Biochemist: The target is ribosomal silencing factor RsfS from an unclassified Planctomycetota bacterium: MTPRQLALLAAEVCDEKKAKEIIVLDVRKITTISDYFIVCSTTNERQARAIAEGMRMRMKELGRREMGVEGIEDARWVLQDFGDIVLHIFHESQREFYDIEGLWADAKQVRWKKASKKS

The starting nanobody, numbered sequentially, is: QVQLVESGGGLVQAGGSLRLSCAASGSTSYINSMGWYRQAPGKQRELVAAINRYGRTEYADSVKGRFTLSRDNAKNTVYLQMNSLKPEDTAVYYCNVKSYVFYWGQGTQVTVSS

Predicted starting complex, target first:
Amino acid sequence: MTPRQLALLAAEVCDEKKAKEIIVLDVRKITTISDYFIVCSTTNERQARAIAEGMRMRMKELGRREMGVEGIEDARWVLQDFGDIVLHIFHESQREFYDIEGLWADAKQVRWKKASKKS
Amino acid sequence: QVQLVESGGGLVQAGGSLRLSCAASGSTSYINSMGWYRQAPGKQRELVAAINRYGRTEYADSVKGRFTLSRDNAKNTVYLQMNSLKPEDTAVYYCNVKSYVFYWGQGTQVTVSS
Repeated sequence: MTPRQLALLAAEVCDEKKAKEIIVLDVRKITTISDYFIVCSTTNERQARAIAEGMRMRMKELGRREMGVEGIEDARWVLQDFGDIVLHIFHESQREFYDIEGLWADAKQVRWKKASKKS
Repeated sequence: QVQLVESGGGLVQAGGSLRLSCAASGSTSYINSMGWYRQAPGKQRELVAAINRYGRTEYADSVKGRFTLSRDNAKNTVYLQMNSLKPEDTAVYYCNVKSYVFYWGQGTQVTVSS
């Protein structure tokens, strides 16, 4: 599975857990830390933990390890590092304070949601 | 990479003041926020104060009105002015810089005696 495919998978996990404001950023030309960032917003700590655990389990099924996790205890900004991709989960009250989209404005946004699949 | 140098901790009597500083060096172009967390024995690490790249600040409720976070952009340094200190403020204080990943200082002990 390519880094791009992993990023799309992460976006789908966020969507399945009802996260809002889900974006995928191609950061390959901006940083050497990772290829893609996935960013989403949550309304409570339980939702953020469910996304992080769901993603950890999906990556485990693919034989990939979680390289690190930060911020899970208070869930204001959860950073979940899988190497090729980094998942950023914000409490909705914190999303605007950190303004991730503004910091990464030079990154190309990747279309992750397929048209015509709404139900 | 970002390197953090913390200073300013120590022992102080209740009602006293301390000023912590944290200087960031290295790859500082993409710093999203700088601030301070603290961890008391047997408790989880908690946010004390953060300043975003626009200069807006956020404080834990327990320190509002007593602590002031400021930033010197030219030096990539943040300062935490801690006034009216209480024994419950006793903790290890960690500088935190959020960028592509989180960076943490080694921590500085603040002890407030009654």

Structural biologist: None of these binders has been made or tested; structures and binding effects alike are predictions.

Biochemist: If the starting nanobody acquires Tyr100Gly, which way would binding move?

Structural biologist: Probably nowhere, so the parent stays. This CDR3 tyrosine rests against the target's Thr31, Ile33, Phe37 and Trp104, a patch glycine only grazes. The binder's Val101 gains contact with target Leu79, perhaps compensating, although its Arg53 loses backbone hydrogen bonds.

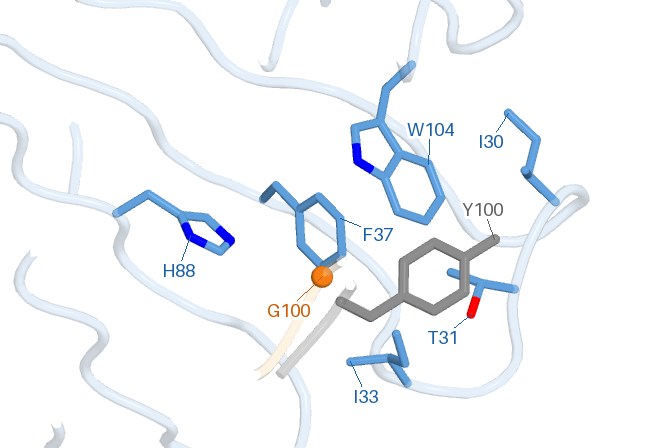
Tyr100Gly near target Ile33, Phe37 and Trp104, with the old side chain gray, the new residue orange and the target blue. In every panel, a dashed line is a polar contact in that particular model; only those that persist from model to model count as bonds in the text.

Biochemist: Does the Asn52Val + Tyr100Asn variant hold on as well as the parent?

Structural biologist: No, far less well by prediction, with no reliable docking. In the parent, Asn52 of CDR2 touches target Phe97 and hydrogen-bonds to its backbone. Valine's side chain cannot make that bond, a plausible cause, though neither mutation is isolated.

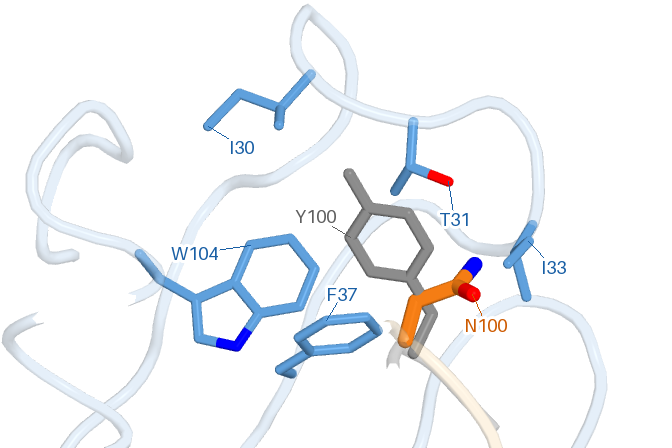
Tyr100Asn laid onto the parent's pose, near target Ile33, Phe37 and Trp104.

Biochemist: In which direction does Tyr54Asn push binding?

Structural biologist: Sharply downward, in the model. This CDR2 tyrosine both lies against target Asp99 and hydrogen-bonds to it. Asparagine keeps the bond but loses the packing, and the binder's Arg53 loses its backbone bonds, so the ring probably helps seat the loop.

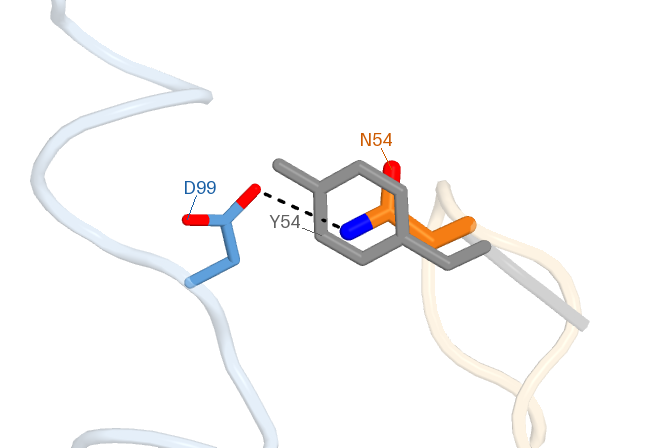
Tyr54Asn beside target Asp99.

Biochemist: Does Tyr54Asp retain less affinity than the parent?

Structural biologist: Yes, it is predicted to retain less. Aspartate makes no lasting contact, and the binder's Arg53 loses its backbone bonds and its salt bridge to target Asp99. Like charges probably repel, though that doesn't explain why asparagine fares worse.

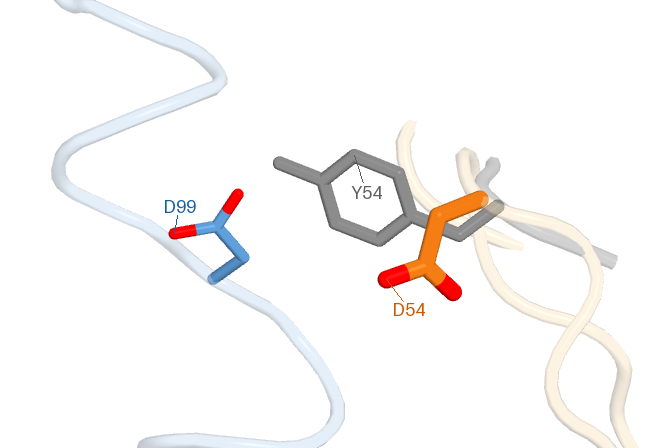
Tyr54Asp with target Asp99.

Biochemist: True or false: Tyr100Met binds less tightly than the parent.

Structural biologist: False; computed binding is roughly equal, and the parent stays. Flexible, nonpolar methionine covers the same target patch as tyrosine, so the ring seems dispensable here.

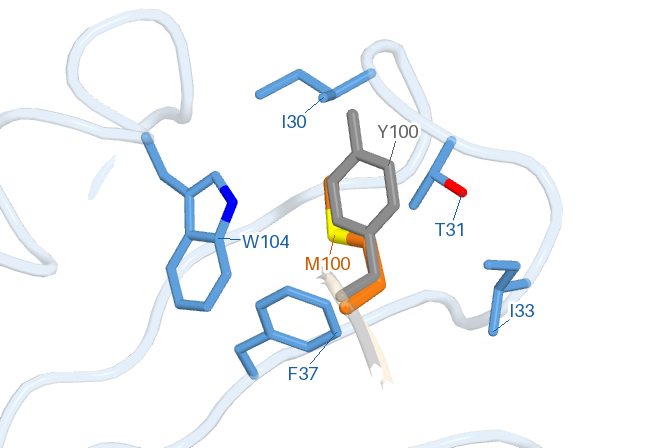
Tyr100Met among target Thr31, Ile33, Phe37 and Trp104.

Biochemist: Suppose the parent acquires Arg53Tyr + Val101Gly. Where would binding go?

Structural biologist: Upward, most likely, and this becomes the parent. In CDR2, tyrosine gives up arginine's salt bridge but lies against target Asp99, Gly102 and Leu103, hydrogen-bonding to Asp99 and the Leu103 backbone. That broader fit may outweigh the charge pair. Binder position 101 hardly touches the target either way, but its share is unresolved.

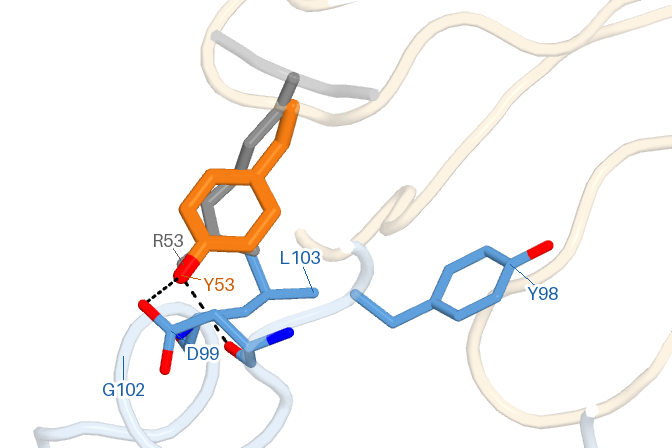
Arg53Tyr near target Tyr98, Asp99, Gly102 and Leu103.

Biochemist: Does Tyr30Gly + Tyr53Arg still hold on as well?

Structural biologist: No, the predicted hold is much weaker. Glycine removes a CDR1 ring from the target's hydrophobic Ile30, Leu103 and Trp104. Arginine restores the salt bridge to target Asp99 but covers less surface. Both losses could contribute.

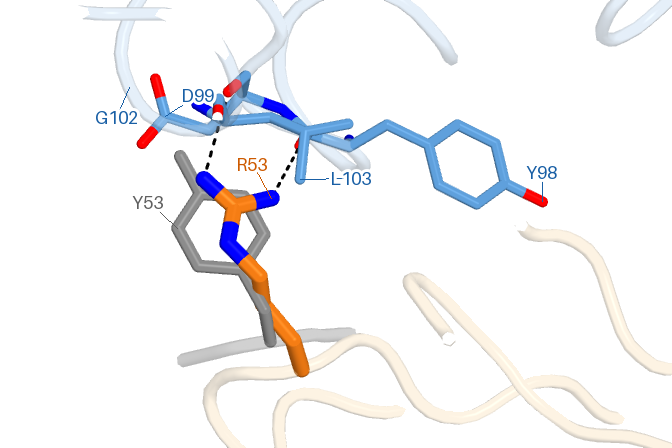
Tyr53Arg near target Tyr98, Asp99, Gly102 and Leu103.

Biochemist: Which way does Tyr30Arg + Asn32Val push binding?

Structural biologist: Downward, by prediction. Arginine trades that hydrophobic patch for a salt bridge to target Asp106. Valine, also in CDR1, keeps asparagine's contacts with target Trp77, Tyr98 and Leu103, but loses its bond to the Tyr98 backbone. The binder's Tyr53 also lets go of target Asp99. The new charge pair apparently cannot cover these losses.

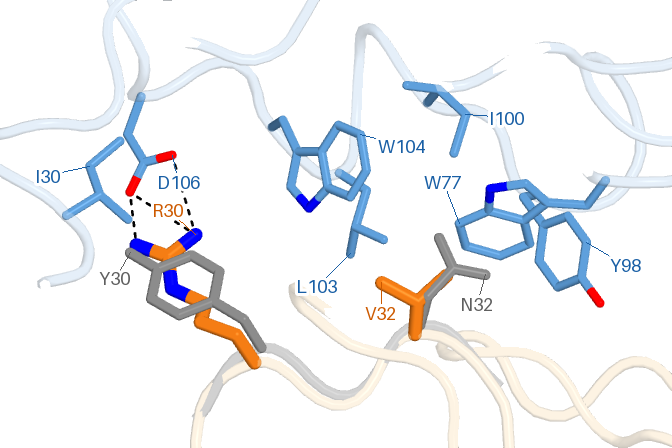
Tyr30Arg + Asn32Val with target Ile30, Trp77, Tyr98, Leu103 and Asp106.

Biochemist: Does Ala50Leu + Phe102Leu retain less affinity?

Structural biologist: Yes, far less is expected, and no dependable pose emerges. In the parent, Ala50 of CDR2 meets target Phe97, while Phe102 of CDR3 contacts target Glu70, Trp77 and Leu79. Leucine might crowd the first site or underfill the second.

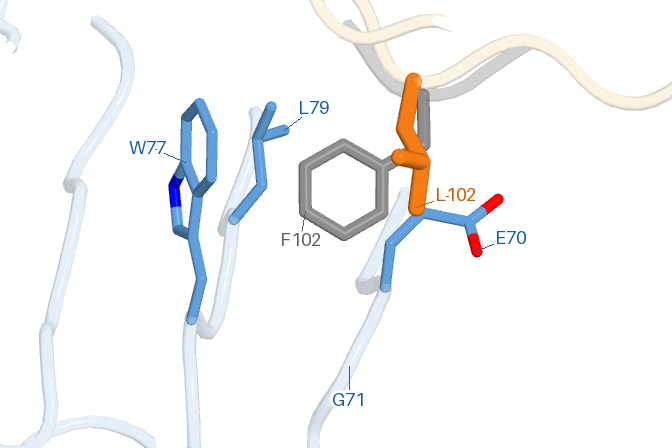
Phe102Leu laid onto the parent's pose, near target Glu70, Trp77 and Leu79.

Biochemist: True or false: Gly101Trp binds less tightly than the parent.

Structural biologist: False; it is predicted to bind more tightly and becomes the parent. Glycine only brushes target Leu79, whereas tryptophan spreads from CDR3 across the strand residues Gly68, Val69, Glu70, Leu79 and Asp81. Its broad ring probably buries surface that was going unused.

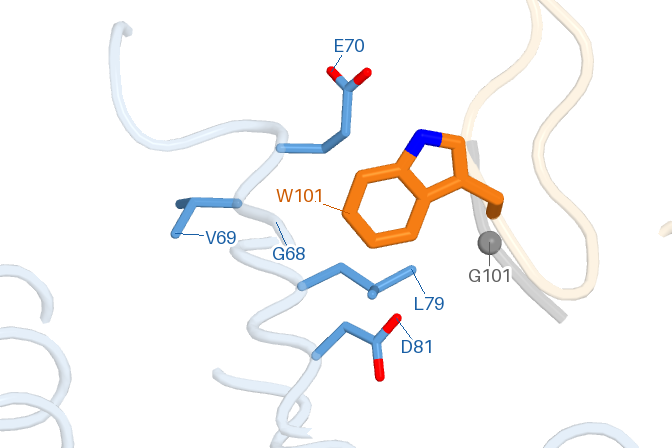
Gly101Trp with target Gly68, Val69, Glu70, Leu79 and Asp81.

Biochemist: If that parent acquires Asn52Pro, how would binding move?

Structural biologist: Steeply downward, most likely; the model finds no convincing pose. Like valine, proline lacks the side-chain amide for bonding to the backbone of target Phe97, and it may also distort CDR2.

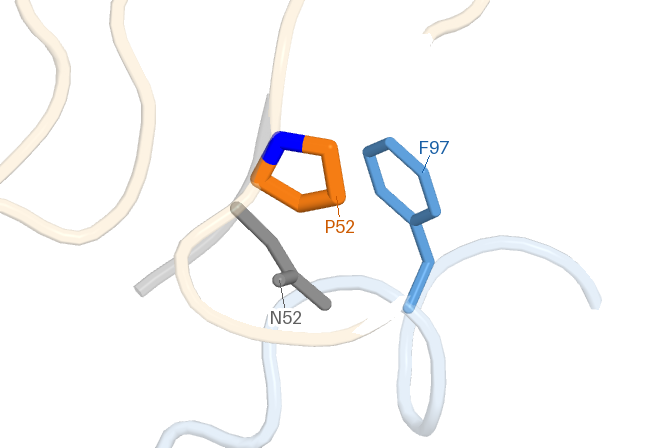
Asn52Pro beside target Phe97.

Biochemist: Does Ser33Thr + Tyr53Phe hold on as well as the parent?

Structural biologist: Yes, even better by prediction, so it is carried forward. Threonine in CDR1 keeps serine's contact with target Tyr98. In this parent, Tyr53 is modelled against only target Leu103, while phenylalanine reaches Asp99 and Gly102 too. The hydroxyl seems unnecessary, though either mutation could supply the gain.

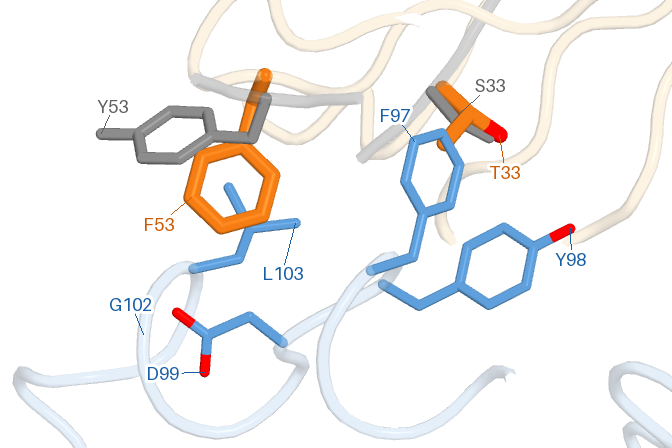
Ser33Thr + Tyr53Phe near target Tyr98, Asp99, Gly102 and Leu103.

Biochemist: In which direction does Tyr54Arg + Tyr100Phe push binding?

Structural biologist: Nowhere much, in the model, so the parent stays. Arginine replaces tyrosine's packing and hydrogen bond with a salt bridge to target Asp99, possibly an even trade. Phenylalanine keeps target Ile33 but loses Thr31 and Trp104.

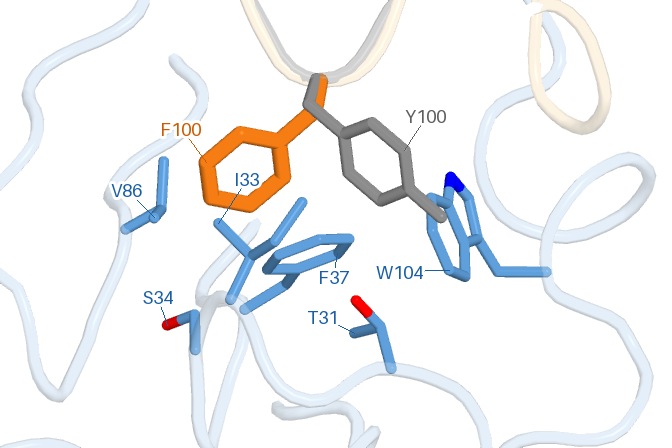
Tyr100Phe near target Thr31, Ile33 and Trp104.

Biochemist: Does Phe53Trp + Phe102Leu retain less affinity?

Structural biologist: Yes, much less is predicted. Tryptophan keeps phenylalanine's contacts and adds backbone bonds to target Tyr98 and Asp99, but the binder's Tyr54 loses its bond to Asp99, and its Ala50 leaves target Phe97. Leucine loses target Trp77. Both variants containing Phe102Leu suffer badly, which casts suspicion on it without isolating it.

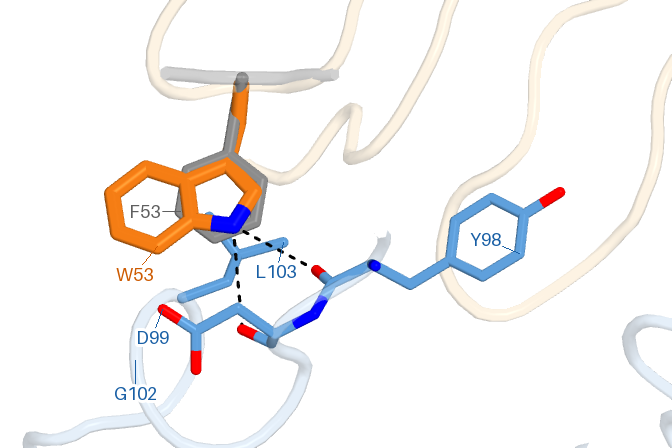
Phe53Trp near target Tyr98, Asp99, Gly102 and Leu103.

Biochemist: True or false: Tyr30Phe + Tyr100Gly binds less tightly.

Structural biologist: True, far less tightly by prediction. Phenylalanine keeps tyrosine's contacts, while glycine abandons target Thr31 and Trp104 and only skims Ile33. Yet Tyr100Gly alone is tolerated in the starting design. Either it costs more in this parent or the hydroxyl of the binder's Tyr30 matters; the contacts don't settle which.

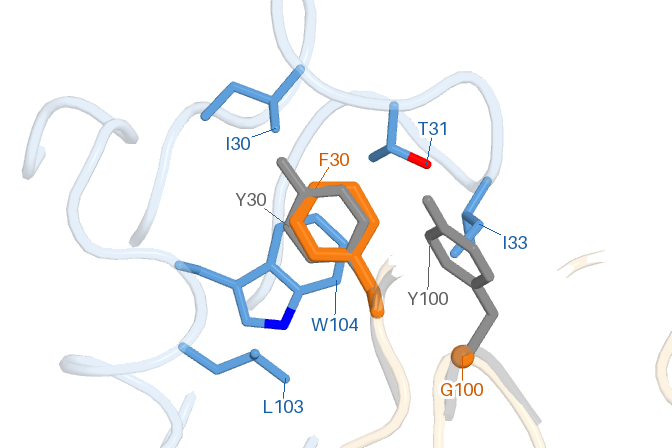
Tyr30Phe + Tyr100Gly with target Ile30, Thr31, Ile33, Leu103 and Trp104.

Biochemist: Were the parent to acquire Arg56Val + Ser99Phe, where would binding go?

Structural biologist: Downward, most likely. Valine in CDR2 meets target Phe97 more closely than arginine does, while phenylalanine in CDR3, like serine, scarcely reaches target Trp77 and Leu79. The binder's Tyr100 loses target Thr31, hinting at a shifted loop, but the cause is unclear.

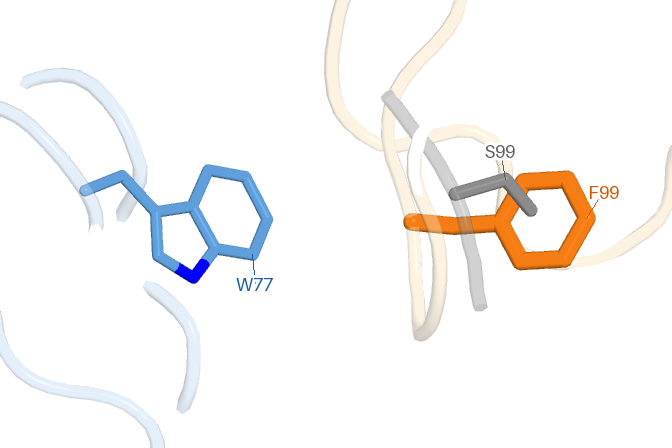
Ser99Phe near target Trp77.

Biochemist: Does Ile31Val + Arg56Tyr hold on as well as the parent?

Structural biologist: No, it is expected to hold less well. Before and after, binder position 31 in CDR1 only brushes target Leu103, and position 56 only grazes target Phe97. These contacts don't explain the drop.

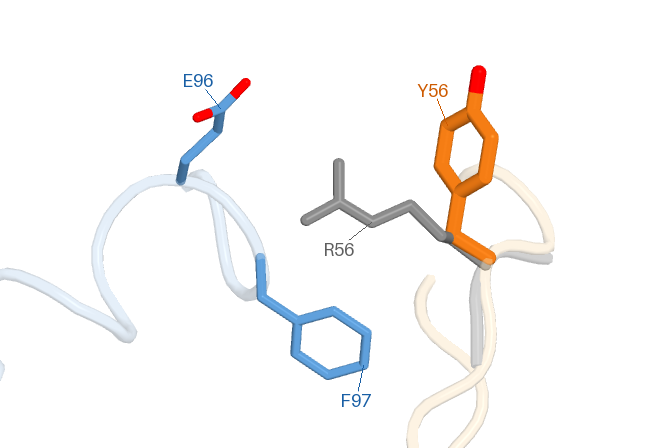
Arg56Tyr near target Glu96 and Phe97.

Biochemist: Which design is best overall?

Structural biologist: The one carrying Ser33Thr + Arg53Phe + Val101Trp relative to the start, with a confidently modelled interface and far better predicted binding: QVQLVESGGGLVQAGGSLRLSCAASGSTSYINTMGWYRQAPGKQRELVAAINFYGRTEYADSVKGRFTLSRDNAKNTVYLQMNSLKPEDTAVYYCNVKSYWFYWGQGTQVTVSS

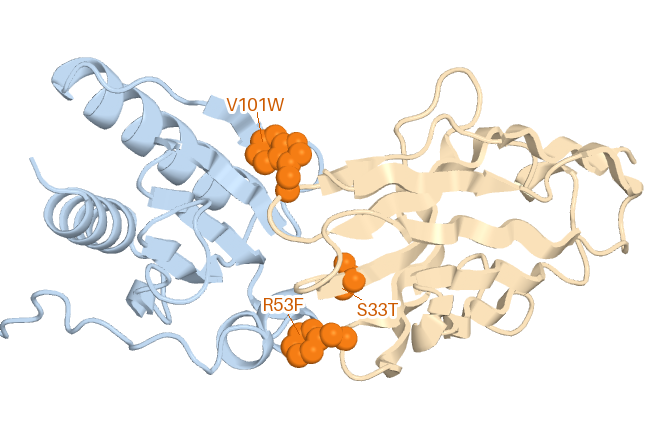
The final complex, with the target pale blue, the binder pale orange and side chains that differ from the start as orange spheres.

Biochemist: What does this target want from a binder?

Structural biologist: The predictions favor aromatic coverage around a few hydrogen bonds. The binder's Trp101 and Phe102 cover the target strands around Glu70 and Leu79, while its Tyr30 and Phe53 meet target Leu103. Binder Asn32 and Asn52 supply amides that bond to the backbone of target Tyr98 and Phe97, with small Thr33 and Ala50 against those same residues.

Facing target Asp99, binder position 54 favors tyrosine, with arginine apparently tolerated, and disfavors asparagine and aspartate. Position 100 is more forgiving, though tyrosine is the safer choice in the final design. The predictions argue against replacing the binder's Asn52 and, less certainly because those mutations come paired, against shrinking Phe102 or replacing Tyr30 or Arg56. A new salt bridge is no dependable substitute for a well-seated ring.